The target was the alkaline phosphatase synthesis transcriptional regulatory protein PhoP, from Archaea.

Target sequence: MQVKILVVDDEKGIVSALKMSLESDNYKVIEAYTGDGAIRKACSEAPDLILLDIMLPDVTGYEICNKIKKHPLTRSIPIIMLTGMGETGRIAGLELGADDYITKPFDLNELKAKIRTVLHTTFSHR

Starting minibinder sequence: DIDLLFRIMDVLMKRAREITEELGIRRFEMEIEFLGKRIRGTVDANNEGAFAKGLNLMATAVSEALEELPEPLSAEEVERRLEEALRRAKVRPQ

Structure prediction before any mutation:
Amino acid sequence: MQVKILVVDDEKGIVSALKMSLESDNYKVIEAYTGDGAIRKACSEAPDLILLDIMLPDVTGYEICNKIKKHPLTRSIPIIMLTGMGETGRIAGLELGADDYITKPFDLNELKAKIRTVLHTTFSHR
Amino acid sequence: DIDLLFRIMDVLMKRAREITEELGIRRFEMEIEFLGKRIRGTVDANNEGAFAKGLNLMATAVSEALEELPEPLSAEEVERRLEEALRRAKVRPQ
């Protein structure tokens, strides 16, 4: 069964690059460009993992992460935060229940390794 | 908007758990009529992920039906109508 990843970022170039890279590794990629879109697709597409940018046009990624992690029907979806804020962003994301984070600009191989680790941990405990 | 979606999910989750307990079944199809639309979902209480997936798909369909209305309903009216629709739900064990 193909792993489905929801990529949430308002920068279309970043989403396109991530989609191409992740699809080359046989992930199915679902795209969202706003926080509202992210929540709707988390529900409608049932992704196995969310890549969530902090800087979104309608709300912060922190607010989205908090909402997803607080609800019983969405909190099991692992979230990796994409942050440009360094250690402060890491701490805030992890306190809101994010499963991992990566600082922009990021190495795609590092991101893929984090994805595999988070998916392995999540599926092992399910 | 987003808060309403989560409230819809709460109502669906509560009803699905009630059906599971009342009928002693853990996997079933549930069909409701809401705002003139038939909304169907498979509920699988044996697996947390499958349970969430089935209810989230139904919640999305409910939200989409609400967006077609010319004027929005209050969150309280949405919950009331959804609870009524769920009371009349057709349930088919799987």

Nothing here was measured: every structure and every outcome was a computed prediction.

The first variant put isoleucine in place of Met13 and lysine in place of Ser63 in the starting binder, which served as the reference. Met13, on helix 1, lay against target Pro72 and Leu73, while Ser63, on helix 2, grazed target Arg40. The variant was predicted to perform far worse than the reference. It had no reliable bound arrangement. Isoleucine may have lacked the reach of methionine, or lysine may have repelled the arginine.

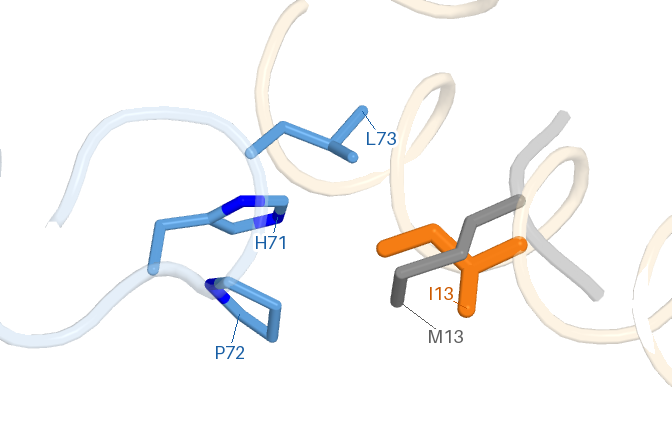
Isoleucine in place of binder Met13, with the old side chain gray, the new one orange, and target His71, Pro72 and Leu73 blue. These views use one predicted model apiece and draw its polar contacts as dashes; some don't hold up in repeat predictions, and the text doesn't count them.

The next swap was leucine in place of Met9, a helix 1 residue touching target Cys43, His71 and Leu73. The computed verdict was a greatly impaired binder. Its position on the target became uncertain. Both residues are hydrophobic, so the branched shape of leucine probably fitted less well, at least within the starting interface.

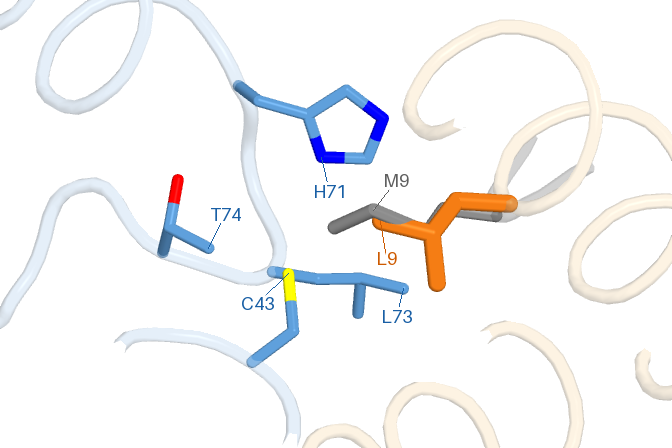
Leucine in place of binder Met9, near target Cys43, His71 and Leu73.

Glutamine was then tried in place of both Phe6 and Ser63. The binder's Phe6 ring had rested against target Ile39, Lys67 and His71, and the serine had only brushed target Arg40. Predicted binding suffered heavily. No dependable complex emerged. Exchanging a broad aromatic surface for a polar amide was the likelier cause, although the two swaps were not separated.

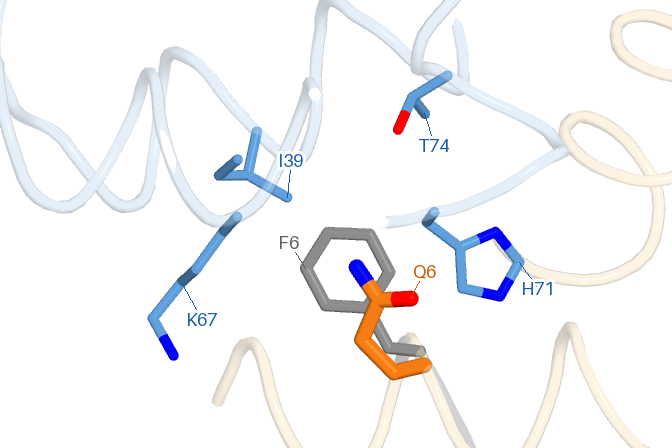
Glutamine in place of binder Phe6, overlaid on the reference pose, with target Ile39, Lys67 and His71.

Another variant carried valine in place of Ile2 and alanine in place of Leu5. Binder Ile2 had leaned on target Asp36 and Ile39, while binder Leu5 just reached target Ile39 and Cys43. Against the target, this variant was modelled as far worse than the reference. It could not be placed with confidence. Shortening both side chains may have left too little nonpolar surface at the start of helix 1.

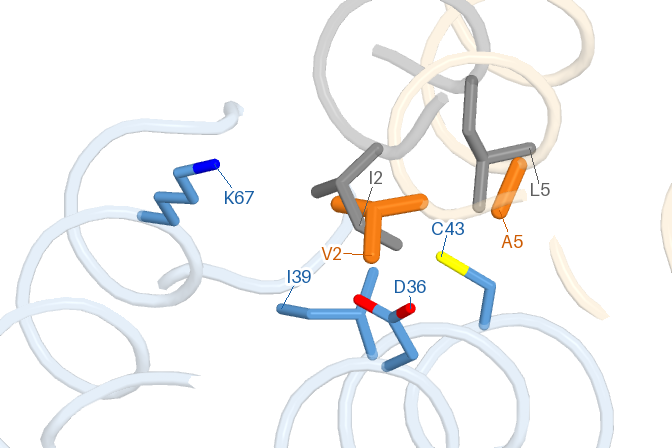
Valine and alanine in place of binder Ile2 and Leu5, near target Asp36, Ile39 and Cys43.

Leucine in place of Ile19 came together with glutamine in place of Asn56. Binder Ile19 had no consistent target contact, whereas binder Asn56 touched target Cys43 and hydrogen-bonded to the backbone of target Leu73. The predicted verdict was an impaired binder. Its bound position was unresolved. The extra methylene of glutamine might have misaligned the amide with that backbone, though an effect of the other swap on the binder's fold was also possible.

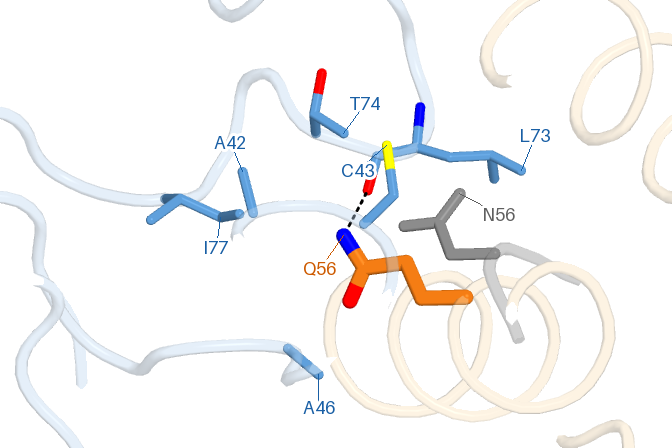
Glutamine in place of binder Asn56, near target Cys43, Ala46, Leu73 and Thr74.

Next came valine in place of Thr60, a helix 2 residue that sat against target Ser44. Predicted binding improved greatly, and this variant became the reference. Binder Val60 touched target Cys43 as well as Ser44. On helix 1, binder Ile2 left target Ile39 for Val59 and Lys67, and binder Leu5 settled against target Ile39. Valine resembles threonine in shape but has a methyl instead of a hydroxyl, which probably suited the largely nonpolar cysteine without crowding it.

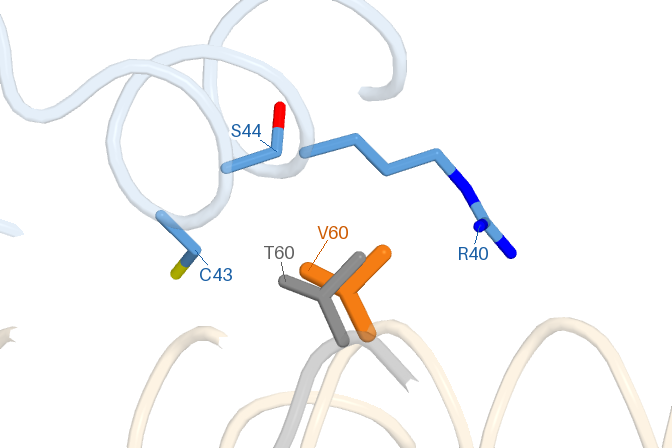
Valine in place of binder Thr60, near target Arg40, Cys43 and Ser44.

With Val60 carried forward, the binder received tyrosine in place of Phe6 and serine in place of Leu55. The phenylalanine had contacted target Ile39, Lys67 and His71, and the leucine had met target Leu73. This variant was expected to perform far worse than the reference. No trustworthy pose was found. Each swap brought a hydroxyl to a position that had been nonpolar, and either could have been costly to bury.

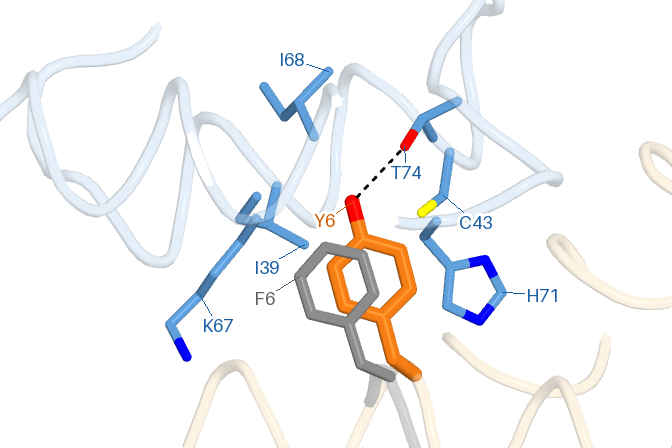
Tyrosine in place of binder Phe6, near target Ile39, Lys67, Ile68 and His71.

Alanine in place of Leu55 was tested alone, shortening a binder side chain that lay against target Leu73. The verdict, as computed, was a severely impaired binder. The complex was no longer well defined. Since alanine adds no polar group, the result suggested a need for the bulk of leucine, whether to cover the target's loop or to support the binder's own helices.

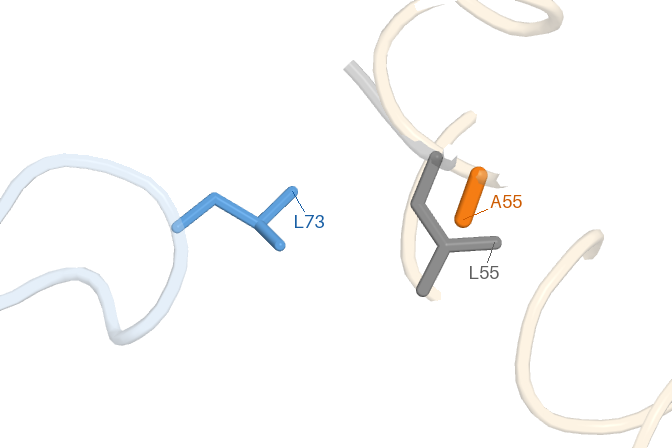
Alanine in place of binder Leu55, beside target Leu73.

The following variant had methionine in place of Ser63 and aspartate in place of Glu67. In the reference, both binder residues engaged target Arg40, the serine now through a hydrogen bond and the glutamate through a salt bridge. Modelled binding improved, and both swaps joined Val60 in a new reference. Binder Met63 lay against the arginine, while binder Asp67 kept the salt bridge. Methionine may have covered the nonpolar stem of the arginine, and the shorter acid may have lost less freedom on pairing, but neither swap could be credited alone.

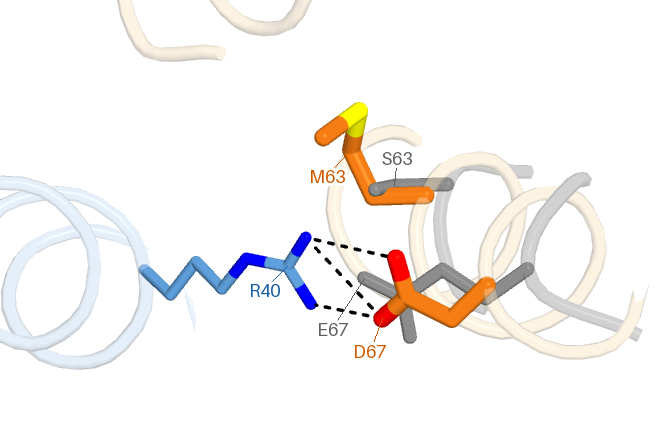
Methionine and aspartate in place of binder Ser63 and Glu67, beside target Arg40.

Phenylalanine was then put in place of Leu5, a binder residue by now resting on target Ile39 and Arg40. Against the target, the variant was predicted to fare far worse than the reference. It adopted no convincing bound position. The rigid ring was plausibly too large for the space that leucine occupied beside the target helix.

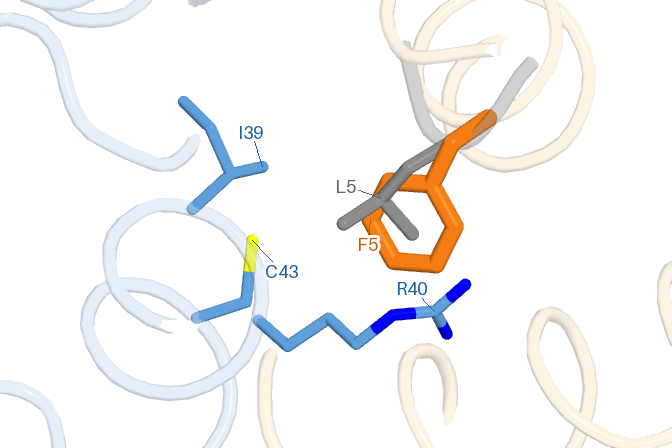
Phenylalanine in place of binder Leu5, near target Ile39, Arg40 and Cys43.

Tyrosine in place of Phe6 was paired with arginine in place of Asn56. Binder Phe6 had touched target Ile39, Lys67, Ile68 and His71, while binder Asn56 had met target Cys43 and bonded to the backbone of target Leu73. The modelled verdict was a greatly impaired binder. Tyrosine lost target Ile68 but touched and hydrogen-bonded to target Thr74. Arginine kept the contacts of asparagine and also leaned on target Leu73, while binder Met9 lost target His71. One or both larger side chains may have disturbed the fit by more than a new hydrogen bond could repay.

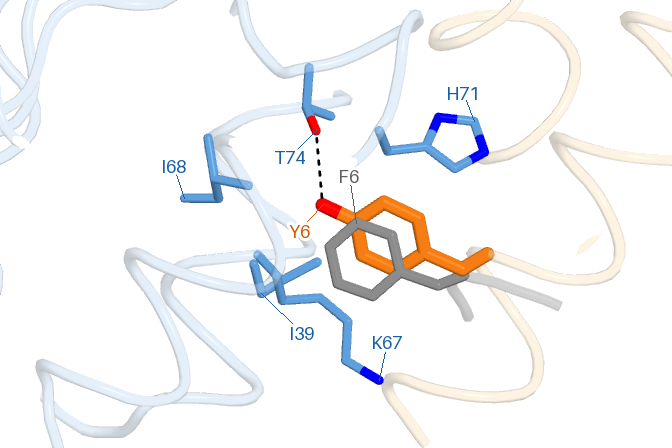
Tyrosine in place of binder Phe6, near target Ile39, Lys67, Ile68, His71 and Thr74.

A single swap put isoleucine in place of Phe6, removing the binder ring that lay among target Ile39, Lys67, Ile68 and His71. Computed binding suffered badly. Isoleucine retained target Ile39 and Lys67 but reached neither Ile68 nor His71, although binder Asp1 gained a backbone hydrogen bond to target Asp36. Hydrophobicity alone appeared insufficient here, and the length and flat face of the ring probably mattered too.

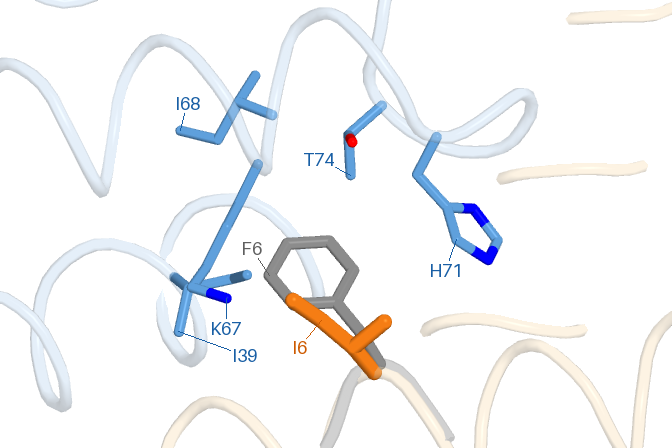
Isoleucine in place of binder Phe6, near target Ile39, Lys67, Ile68 and His71.

On binder helix 2, isoleucine in place of Phe51 accompanied leucine in place of Asn56. The phenylalanine had touched target Leu73, and the asparagine had bonded to that residue's backbone while contacting target Cys43. The variant was computed to perform far worse than the reference. Isoleucine met target Pro72 and Leu73, and leucine met target Cys43 and Leu73, but the hydrogen bond was gone. Binder Ala52 also parted from target Leu73, and a salt bridge from binder Glu48 to target Arg75 disappeared. Leaving a backbone group without its partner was one plausible cost, though the loss of the ring may have contributed.

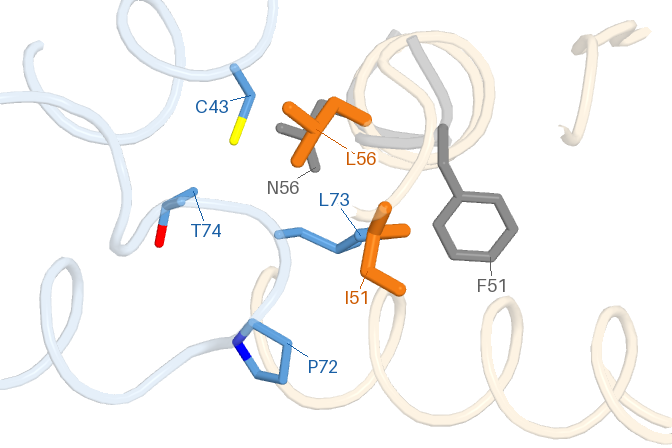
Leucine and isoleucine in place of binder Asn56 and Phe51, near target Cys43, Pro72 and Leu73.

Serine in place of Asp3 and methionine in place of Asp10 removed two acids from binder helix 1. The former acid had made a salt bridge with target Lys67, close to the like charge of target Glu63, and the latter had hydrogen-bonded to target His71. The predicted verdict was a severely impaired binder. No reliable placement remained. These polar pairings may have helped to align the helix, but their separate importance was unknown.

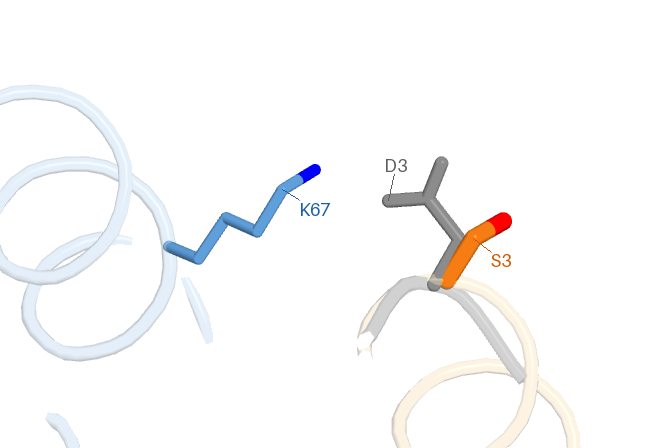
Serine in place of binder Asp3, overlaid on the reference pose, with target Lys67.

The next variant had isoleucine in place of Met9 and aspartate in place of Glu48. Binder Met9 had spanned target Cys43, His71 and Leu73, and binder Glu48 had paired with target Arg75. Predicted binding suffered greatly. Isoleucine kept target His71 and Leu73 but lost Cys43, and aspartate found no lasting partner. Binder Ile2 exchanged target Gly35 and Val59 for Glu63, and binder Met13 lost target His71. Branching close to the backbone in isoleucine may have shifted helix 1, although the shorter acid could have shared the blame.

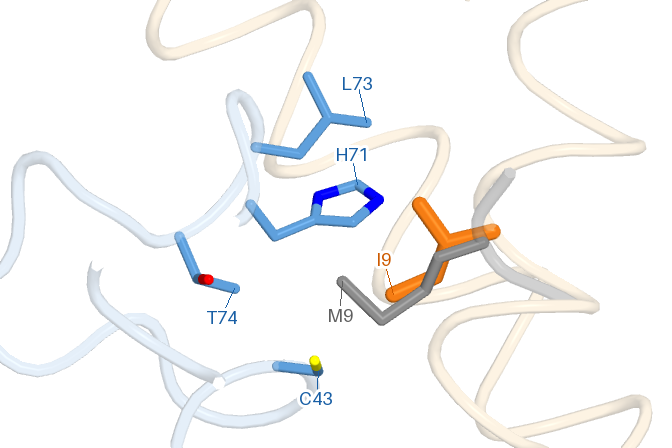
Isoleucine in place of binder Met9, near target Cys43, His71 and Leu73.

Leucine in place of Met9 was revisited, now with glycine in place of Ala61. The binder's methionine had touched target Cys43, His71 and Leu73, while the alanine had no regular target contact. Against the target, this variant was predicted to perform about on par with the reference, and it was not carried forward. Leucine held target His71 and Leu73 but not Cys43, glycine made no steady contact, and binder Glu48 lost its salt bridge to target Arg75. Neither lost contact therefore seemed essential. The contacts did not explain why leucine fared so differently in the starting binder; the retained helix 2 swaps or the glycine may have accommodated it.

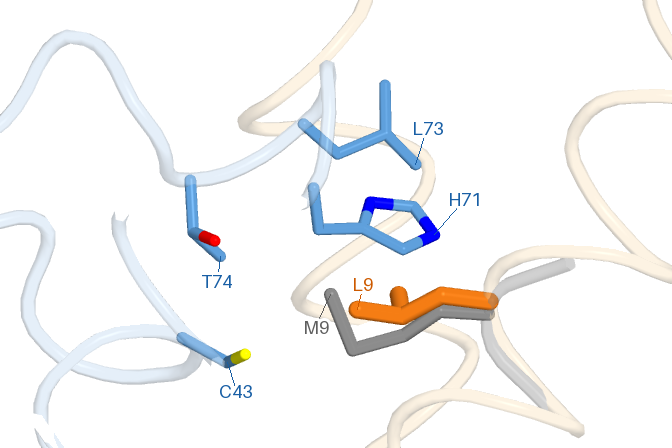
Leucine in place of binder Met9, near target Cys43, His71, Leu73 and Thr74.

Phenylalanine in place of Leu55 enlarged a binder side chain resting on target Leu73. The computed verdict was a greatly impaired binder. The ring still touched that leucine, but binder Ile2, Met13 and Glu48 lost target Gly35, His71 and Arg75, respectively. Such scattered losses suggested that the extra bulk altered how the whole binder sat. Together with the alanine result, this pointed to a narrow size preference.

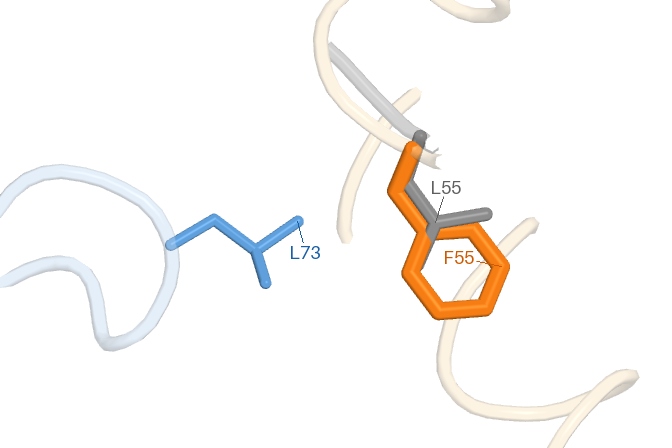
Phenylalanine in place of binder Leu55, beside target Leu73.

Glutamine in place of Asp3 was combined with glutamate in place of Phe6. The binder's aspartate had paired with target Lys67 near target Glu63, and its ring had contacted target Ile39, Lys67, Ile68 and His71. Modelled binding suffered severely. The variant had no dependable pose. A charge beside the target's isoleucines was probably unfavorable, and removing the original partner of the lysine may have added to the cost.

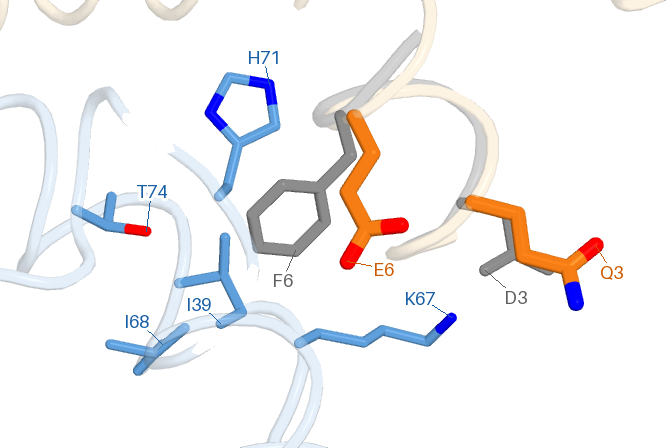
Glutamate and glutamine in place of binder Phe6 and Asp3, overlaid on the reference pose, with target Ile39, Lys67, Ile68 and His71.

The best design overall carried valine in place of Thr60, methionine in place of Ser63 and aspartate in place of Glu67. It was predicted to bind far better than the starting design, and its interface was modelled with confidence.

Final minibinder sequence: DIDLLFRIMDVLMKRAREITEELGIRRFEMEIEFLGKRIRGTVDANNEGAFAKGLNLMAVAVMEALDELPEPLSAEEVERRLEEALRRAKVRPQ

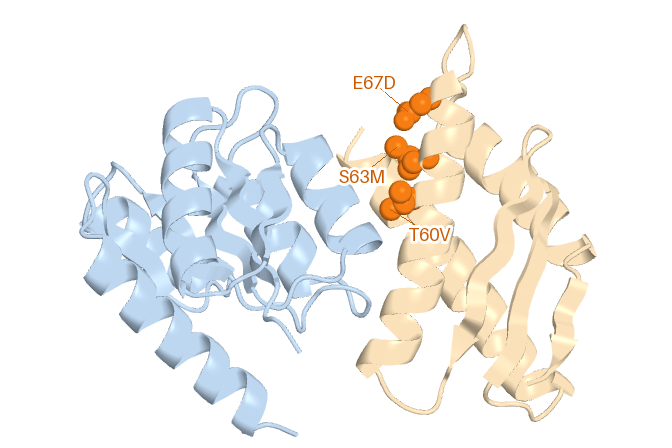
The whole final complex, with the target pale blue, the binder pale orange, and the side chains that differ from the start as orange spheres.

On binder helix 1, the predictions favored phenylalanine at position 6, set among target Ile39, Lys67, Ile68 and His71; every variant that replaced it fared far worse. Around it they favored aliphatic Ile2 and Leu5 and flexible Met9 and Met13 on the binder, with leucine tolerated at position 9 in one setting. Binder Asp3 and Asp10 supplied polar partners for target Lys67 and His71, although neither was tested alone.

On helix 2, the clearest predicted gain came from a small nonpolar valine at position 60, against target Cys43 and Ser44. The predictions also favored binder Leu55 against target Leu73, flanked by binder Phe51 and Ala52, with the short amide of binder Asn56 bonding to the target backbone there. Methionine at binder position 63 and aspartate at 67 were favored as a pair beside target Arg40. The swaps to avoid were aromatic rings at binder positions 5 and 55 and a shortened side chain at 55. On the less direct evidence of paired swaps, the predictions also disfavored trimming positions 2 and 5, isoleucine at 9 or 13, and polar or charged groups at 6.